Mutating a minibinder against a YusW-like protein

The target was a YusW-like protein from Bacillaceae. Its binding site consisted of a beta strand and a neighbouring loop leading into a helix.

Target sequence: MRKLTIITFAVYLCLFTIRAEASTLQNSFSFKCMVVSNGIEHEWEFSSPNEFEVENGNVVEKGERAKKEVEALFQHLEVTEIARVEELVKKMDSFGYQNAERFELKWMDASGRLYTWVWDENDQ

Starting minibinder, 68 residues: QTVNAEPPPDPNDIADVSFVDGFYIVDVRGGPRLVIEDAEQLRQWAERPGLSPENRARIEAVIRRVEQ

Modelled complex:
Amino acid sequence: MRKLTIITFAVYLCLFTIRAEASTLQNSFSFKCMVVSNGIEHEWEFSSPNEFEVENGNVVEKGERAKKEVEALFQHLEVTEIARVEELVKKMDSFGYQNAERFELKWMDASGRLYTWVWDENDQ
Amino acid sequence: QTVNAEPPPDPNDIADVSFVDGFYIVDVRGGPRLVIEDAEQLRQWAERPGLSPENRARIEAVIRRVEQ
């Protein structure tokens, strides 16, 4: 009486339900996010392999602080090919950018596919 | 003033499929605009779960028109 085969089969069945999650930001070719919040434009940009930039109005930051903020935003947004633009805007709110007037996101994933999201309060 | 609440947009709700300046463009209502140069990559994308047969046919029709 061997129940080991049944347990092994059940584990394999559970593995088939593992969702393939989006890779980390570093597996993307590029990421560029913009929001206009309370009249101020904010931008976050990653270009492979290791270029990061954050703009807040006319102030531009690069280097390690920009990298940490861009990575935090990418993770917070949970960017995938099925992301809904209204949910992305809500996540910008919880990231600290309330009263969005416009939102733009461009993401080139690891396969080189380009996705663009655009949301404007005036088109709602 | 009050608008009936509607369910969230279907992530597979295709608003438009076109070919412009050498690129296939797929607009997902409430989602992203996808830009793909290669018809085979677009066909592979169209195999995604939950894409309706009608929307798959819309995509294929654009590919056929471009490739003829």

The site centred on target residues S111 to W117 and T80 to E87. At the start, the binder's third strand paired with the target strand through backbone hydrogen bonds, R33 with target T116 and V35 with target L114, while binder loops reached target R84 and V85. All structures and outcomes here were computed by a structure prediction model, and real binding may differ. Each mutant was built on and compared with the best design so far, called the parent.

1. R33Y, in the binder's third strand, ranked lower than the starting design. The arginine had bonded to target T116 through its backbone, which tyrosine could in principle also do, yet the mutant could not be placed reliably on the target. The contacts did not explain why.

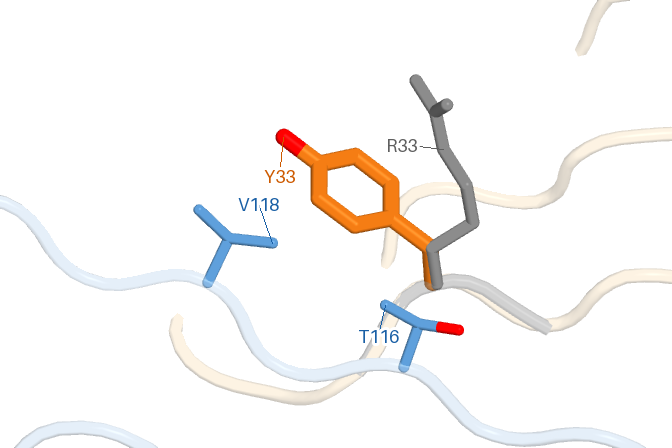
R33Y near target T116 and V118, with the old side chain in gray, the new one in orange and target residues in blue. The close-ups each come from a single predicted structure, whose polar contacts are dashed; the text counts only contacts that most of the models share.

2. L34K, one step along that strand, was predicted to weaken binding greatly. The leucine had rested against target Y115, and with lysine no dependable binding mode emerged. A charged amine was probably a poor substitute for a hydrocarbon against that aromatic ring.

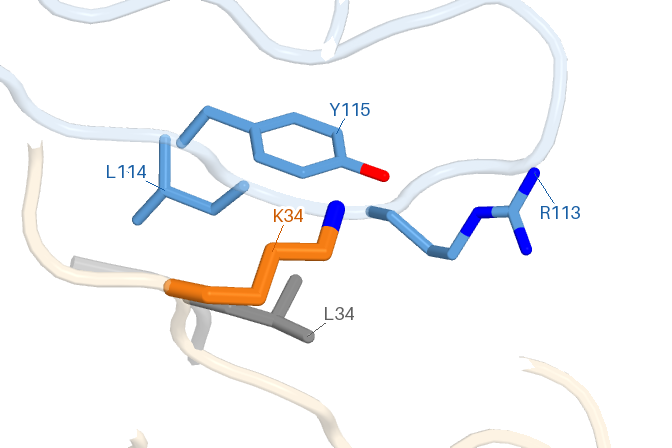
L34K laid onto the earlier design's pose, with target R113, L114 and Y115.

3. L34V was predicted to strengthen binding and became the parent. Valine kept the leucine's contact with target Y115. Its shorter, beta-branched side chain is well suited to strands, so it may have steadied the pairing while still offering a nonpolar surface.

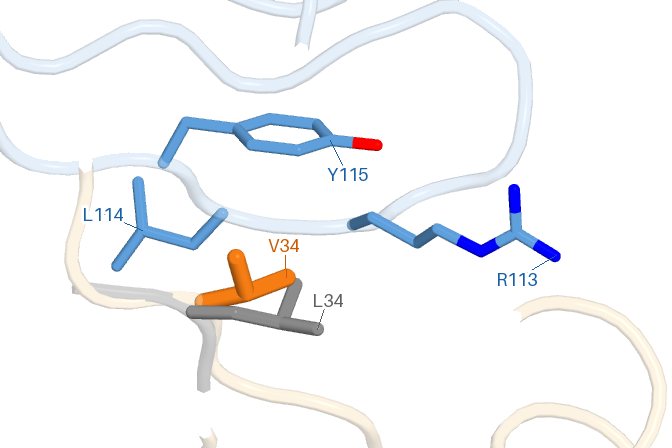
L34V beside target R113, L114 and Y115.

4. G30N/V34L ranked far lower. In the parent, loop residue G30 had made a backbone hydrogen bond with target V85 and V34 had met target Y115, but the mutant's placement was uncertain. Restoring leucine undid the previous gain, and asparagine may have disturbed a turn that suited glycine, although G30N was not tested alone.

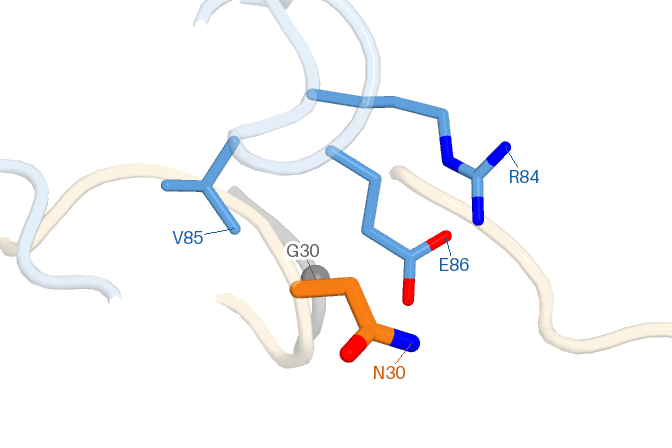
G30N with target R84, V85 and E86.

5. P9A, in the binder's N-terminal loop, was predicted to be advantageous and was carried forward. Proline had only grazed target R84, whereas alanine settled against it, and binder V34 picked up a contact with target R113. Removing the proline ring may have let the loop lie closer to the target.

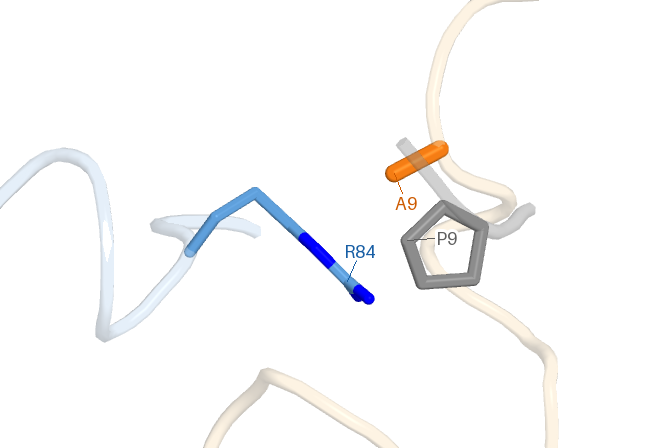
P9A next to target R84.

6. The mutant P11M/V28Q was predicted to weaken binding. Methionine lost the contact that P11, in the same loop, had made with target I82, while position 28 in the second strand went from brushing target R84 to brushing E81. Binder I36, W45 and R48 gained contacts, but R29 lost its hydrogen bond to target R84, and V34 and V35 lost their packing against target R113 and L114. Neither mutation could be blamed individually.

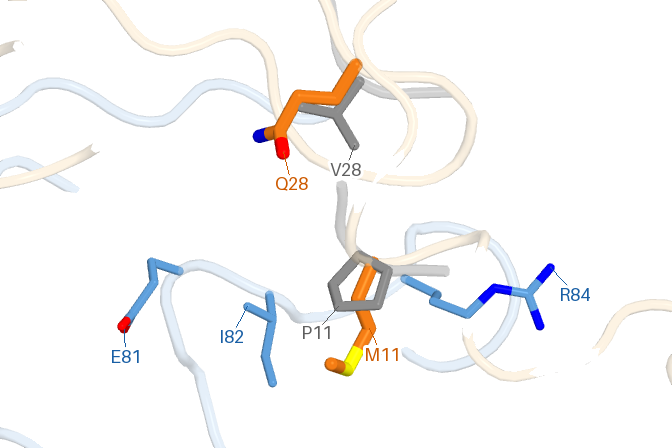
P11M/V28Q with target E81, I82 and R84.

7. R48E, in the binder's first helix, was predicted to be severely damaging. The arginine had formed a salt bridge with target E81, and the mutant had no convincing docked arrangement. Reversing the charge most likely turned that attraction into repulsion.

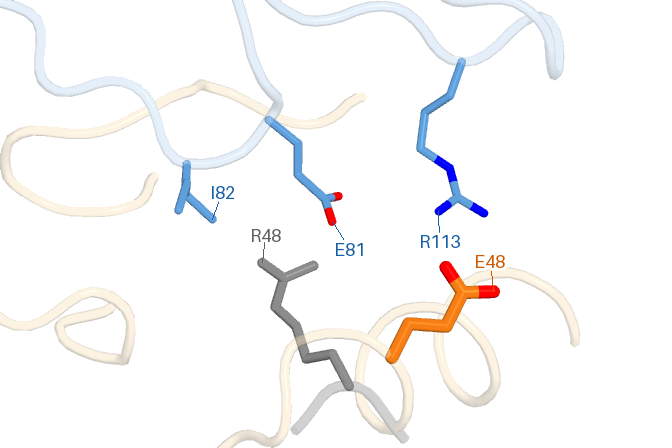
R48E laid onto the earlier design's pose, with target E81, I82 and R113.

8. Q41M, earlier in the same helix, ranked far lower than the parent. Glutamine had lightly touched target R113, and methionine only skimmed S111 and R113, while binder V34 lost its R113 contact. These small changes hardly explained so large a drop, though this polar patch may prefer a side chain capable of good hydrogen bonds.

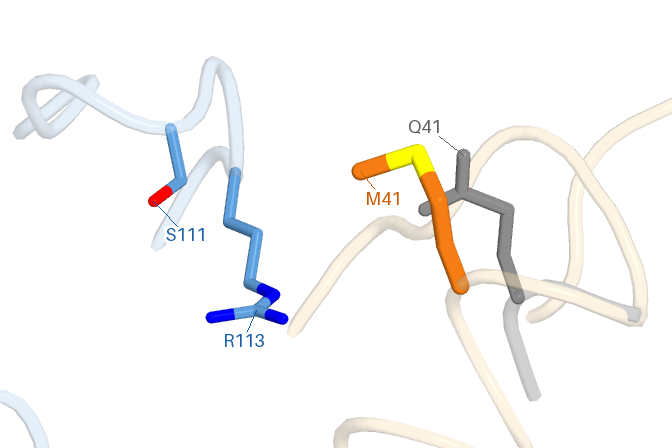
Q41M near target S111 and R113.

9. T2S, near the binder's N terminus, was predicted to be damaging. Neither threonine nor serine made lasting contact with the target. The hydrogen bond from the backbone of binder R29 to target R84 disappeared, but nothing in the contacts linked that to the missing methyl group.

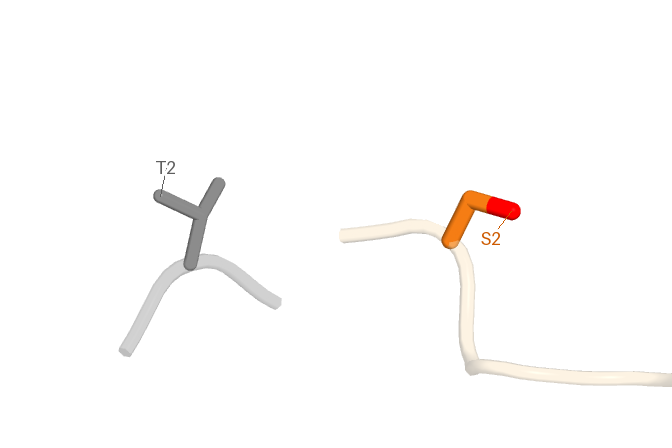
T2S, with the old binder laid onto the new pose and no target residue near enough to draw.

10. With V34W, binding was predicted to weaken sharply. Valine had fitted against target R113 and Y115, whereas the tryptophan mutant found no reliable position. The indole was probably too bulky to sit there with the strands paired, suggesting that hydrophobicity alone was not enough.

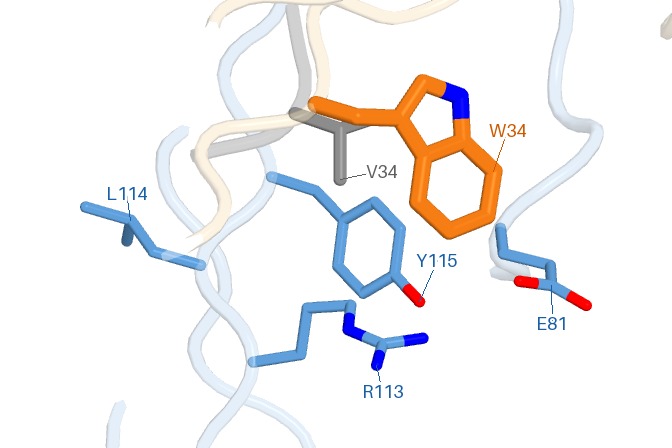
V34W laid onto the earlier design's pose, among target E81, R113, L114 and Y115.

11. P11V/V34E ranked far lower. The parent had held P11 against target I82 and V34 against target R113 and Y115, but the mutant complex was too uncertain to read. Glutamate might have paired with R113, yet the result resembled L34K, consistent with position 34 disfavouring either charge. P11V may also have contributed.

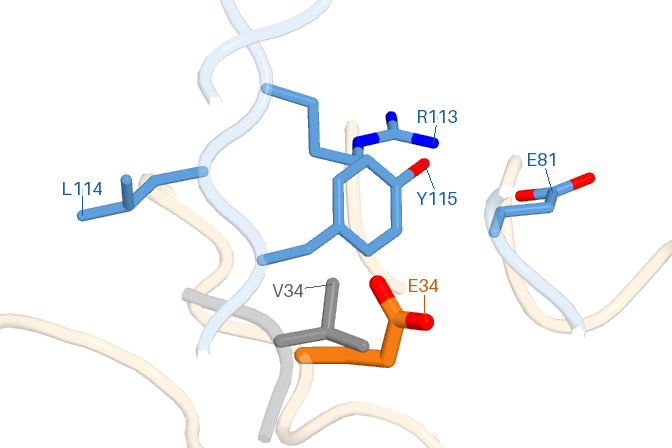
V34E laid onto the earlier design's pose, with target E81, R113, L114 and Y115.

12. R33G was predicted to be highly damaging. The backbone pairing with target T116 gave way to an ill-defined complex. Flexible glycine may have loosened the strand, but since strand-friendly tyrosine had also ranked lower, the arginine side chain probably helped in a way the contacts did not reveal.

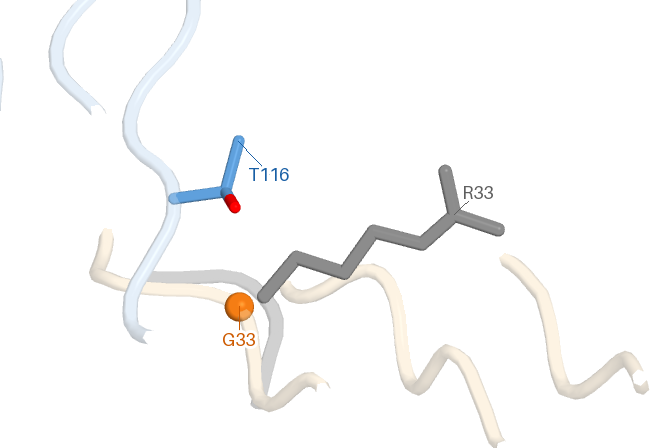
R33G opposite target T116.

13. V35T, in the third strand, ranked higher and joined L34V and P9A in the parent. Threonine preserved both the backbone hydrogen bond and the packing with target L114, although binder V34 lost touch with target R113. No new contact accounted for the gain. Threonine has valine's branched shape, and its hydroxyl may have suited a partly exposed position.

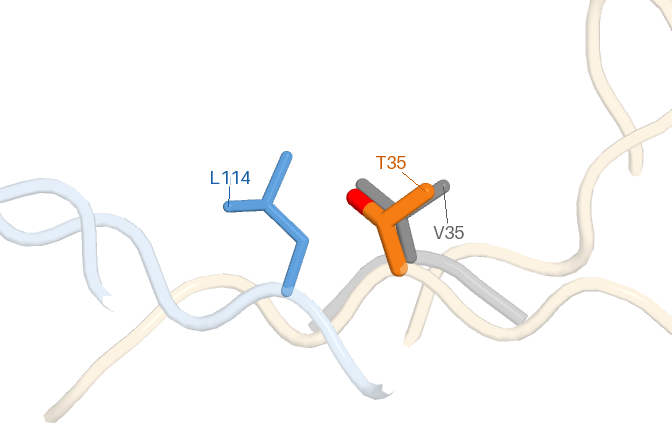
V35T against target L114.

14. P11F/V28W was predicted to weaken binding substantially. Phenylalanine retained proline's contact with target I82, but tryptophan lost even valine's glancing contact with target R84. The backbones of binder R29 and G30 also stopped hydrogen bonding to R84. One or both large rings may have displaced that loop.

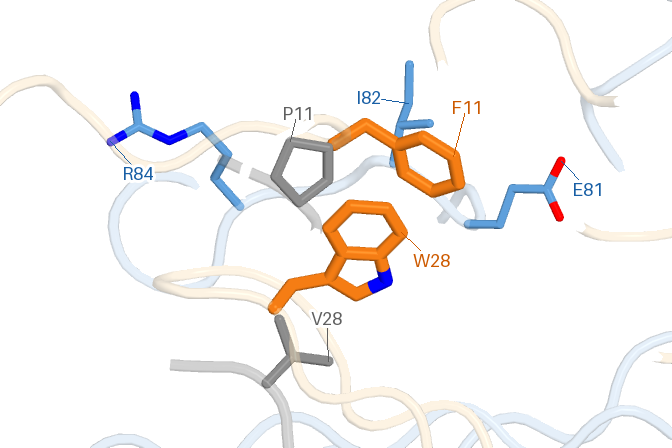
P11F/V28W with target E81, I82 and R84.

15. The P32K mutation, in the third strand, ranked far lower. Proline had nestled against target Y115 and W117, and the lysine mutant could not be docked with any certainty. Proline rings stack well on aromatic faces, a fit that a flexible, charged chain probably could not reproduce.

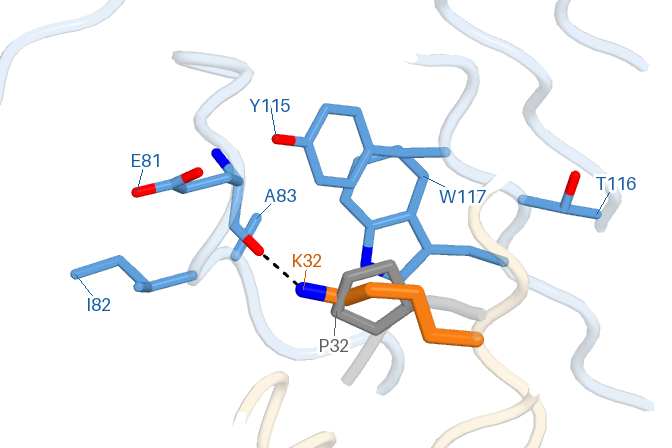
P32K among target E81, I82, A83, Y115, T116 and W117.

16. P8L/P49L was predicted to strengthen binding, and both mutations were kept. Neither proline had engaged the target consistently, but L8 in the N-terminal loop now lay against target I82, and L49 in the first helix against target E81 and I82. The binder shifted, gaining hydrogen bonds from the backbones of E6 and P7 to target R84 and from that of A9 to target I82. In exchange, R84 lost its packing with binder A9 and its bonds to R29 and G30. Covering the nonpolar I82 plausibly helped, though the leucines were not tested separately.

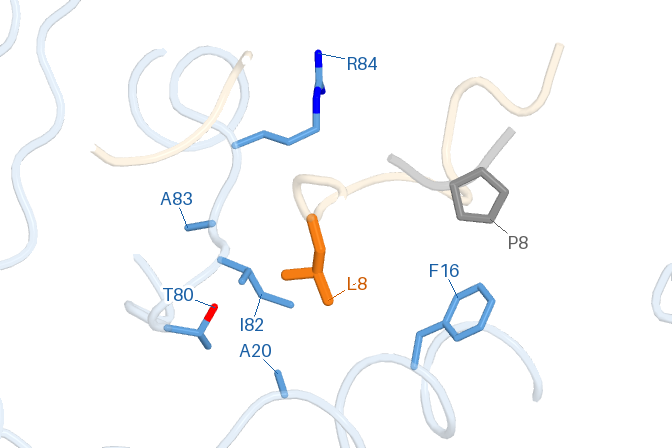
P8L, with the old binder laid onto the new pose, near target residues including T80, I82, A83 and R84.

17. V34L/T35V, which restored the original third strand, ranked lower. Leucine touched target R113 as well as Y115, valine kept threonine's interactions with target L114, and binder W45 gained a hydrogen bond to target E81. The contacts therefore did not explain the drop, but it agreed with the earlier single mutants at these positions.

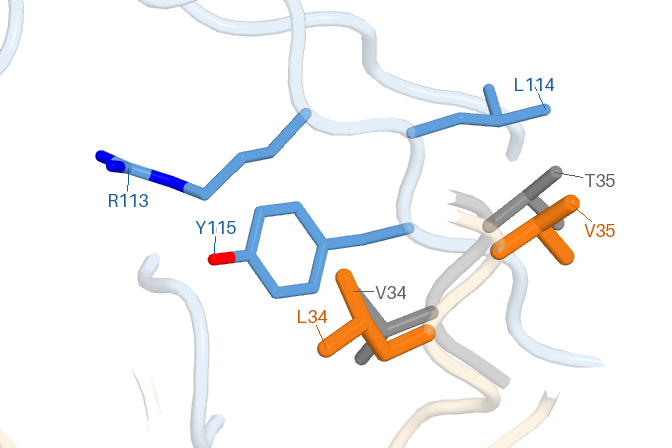
V34L/T35V beside target R113, L114 and Y115.

18. In the N-terminal loop, L8F/P11S was predicted to be damaging. Phenylalanine still met target I82, while serine lost proline's faint contact with it. The backbone hydrogen bonds from binder E6, P7 and A9 all vanished. Instead, binder P7 leaned on I82, D13 formed a salt bridge with target R84, and R29 regained its bond to R84. These were apparently a poor trade for the backbone pairing, and either mutation could have been responsible.

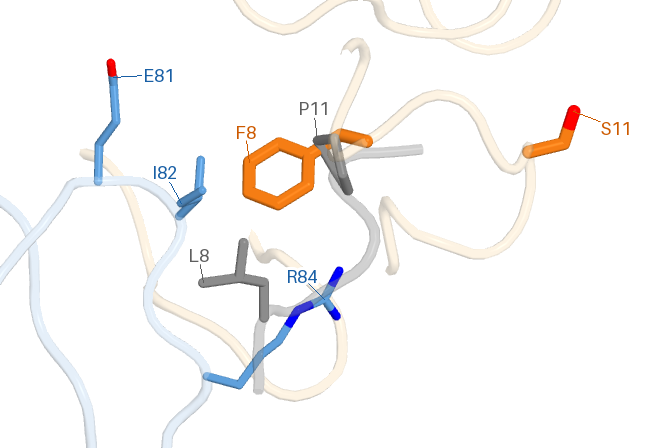
L8F/P11S, with the old binder laid onto the new pose, near target E81, I82 and R84.

19. T2S/Q41N was predicted to be advantageous and was retained. Position 2 still made no stable contact. In the first helix, where glutamine had only brushed target S111 and R113, asparagine hydrogen bonded to the S111 backbone and to R113, and also packed against R113. The shorter amide was the likelier source of the gain, since T2S alone had ranked lower in an earlier parent, but Q41N was never tested by itself.

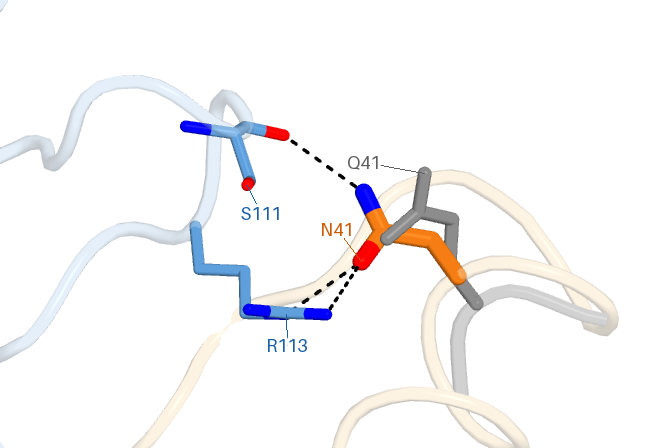
Q41N with target S111 and R113.

This last mutant was the best design overall. It carried T2S/P8L/P9A/L34V/V35T/Q41N/P49L, ranked far higher than the start and had a confidently predicted interface.

Final sequence: QSVNAEPLADPNDIADVSFVDGFYIVDVRGGPRVTIEDAENLRQWAERLGLSPENRARIEAVIRRVEQ

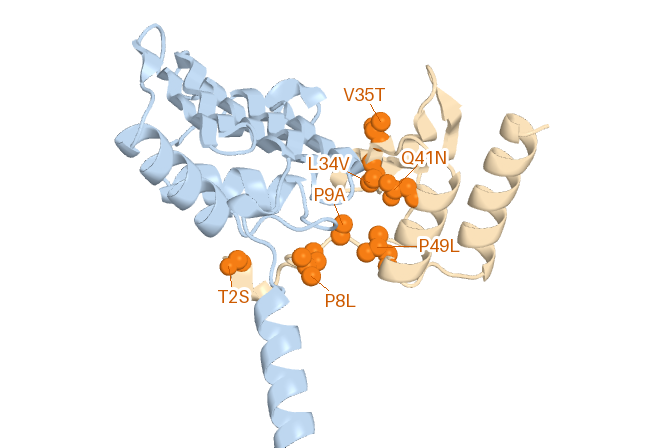
The final complex, with the target in pale blue, the binder in pale orange and side chains that differ from the start as orange spheres.

The predictions favoured a binder strand paired backbone to backbone with target L114 and T116, with compact side chains facing the target's aromatic rings. That meant proline at binder position 32 against target Y115 and W117, arginine at 33, valine at 34 against Y115, and threonine at 35 against L114. Just before the strand, binder G30 supplied a backbone bond to target V85.

Around that strand, they favoured nonpolar cover for target I82 from binder L8, P11 and L49, along with an N-terminal loop whose backbone, at E6 and A9, could bond to target R84 and I82. The binder's first helix provided the polar partners: arginine at 48 for target E81, and a short amide at 41 for target S111 and R113.

The predictions argued against charge or great bulk at binder position 34, lysine at 32, glycine or tyrosine at 33, methionine at 41 and an acid at 48. Every mutant that replaced binder P11 also ranked lower, although each carried another mutation. Extra contacts alone were a poor guide, since several mutants gained them and were still predicted to weaken binding.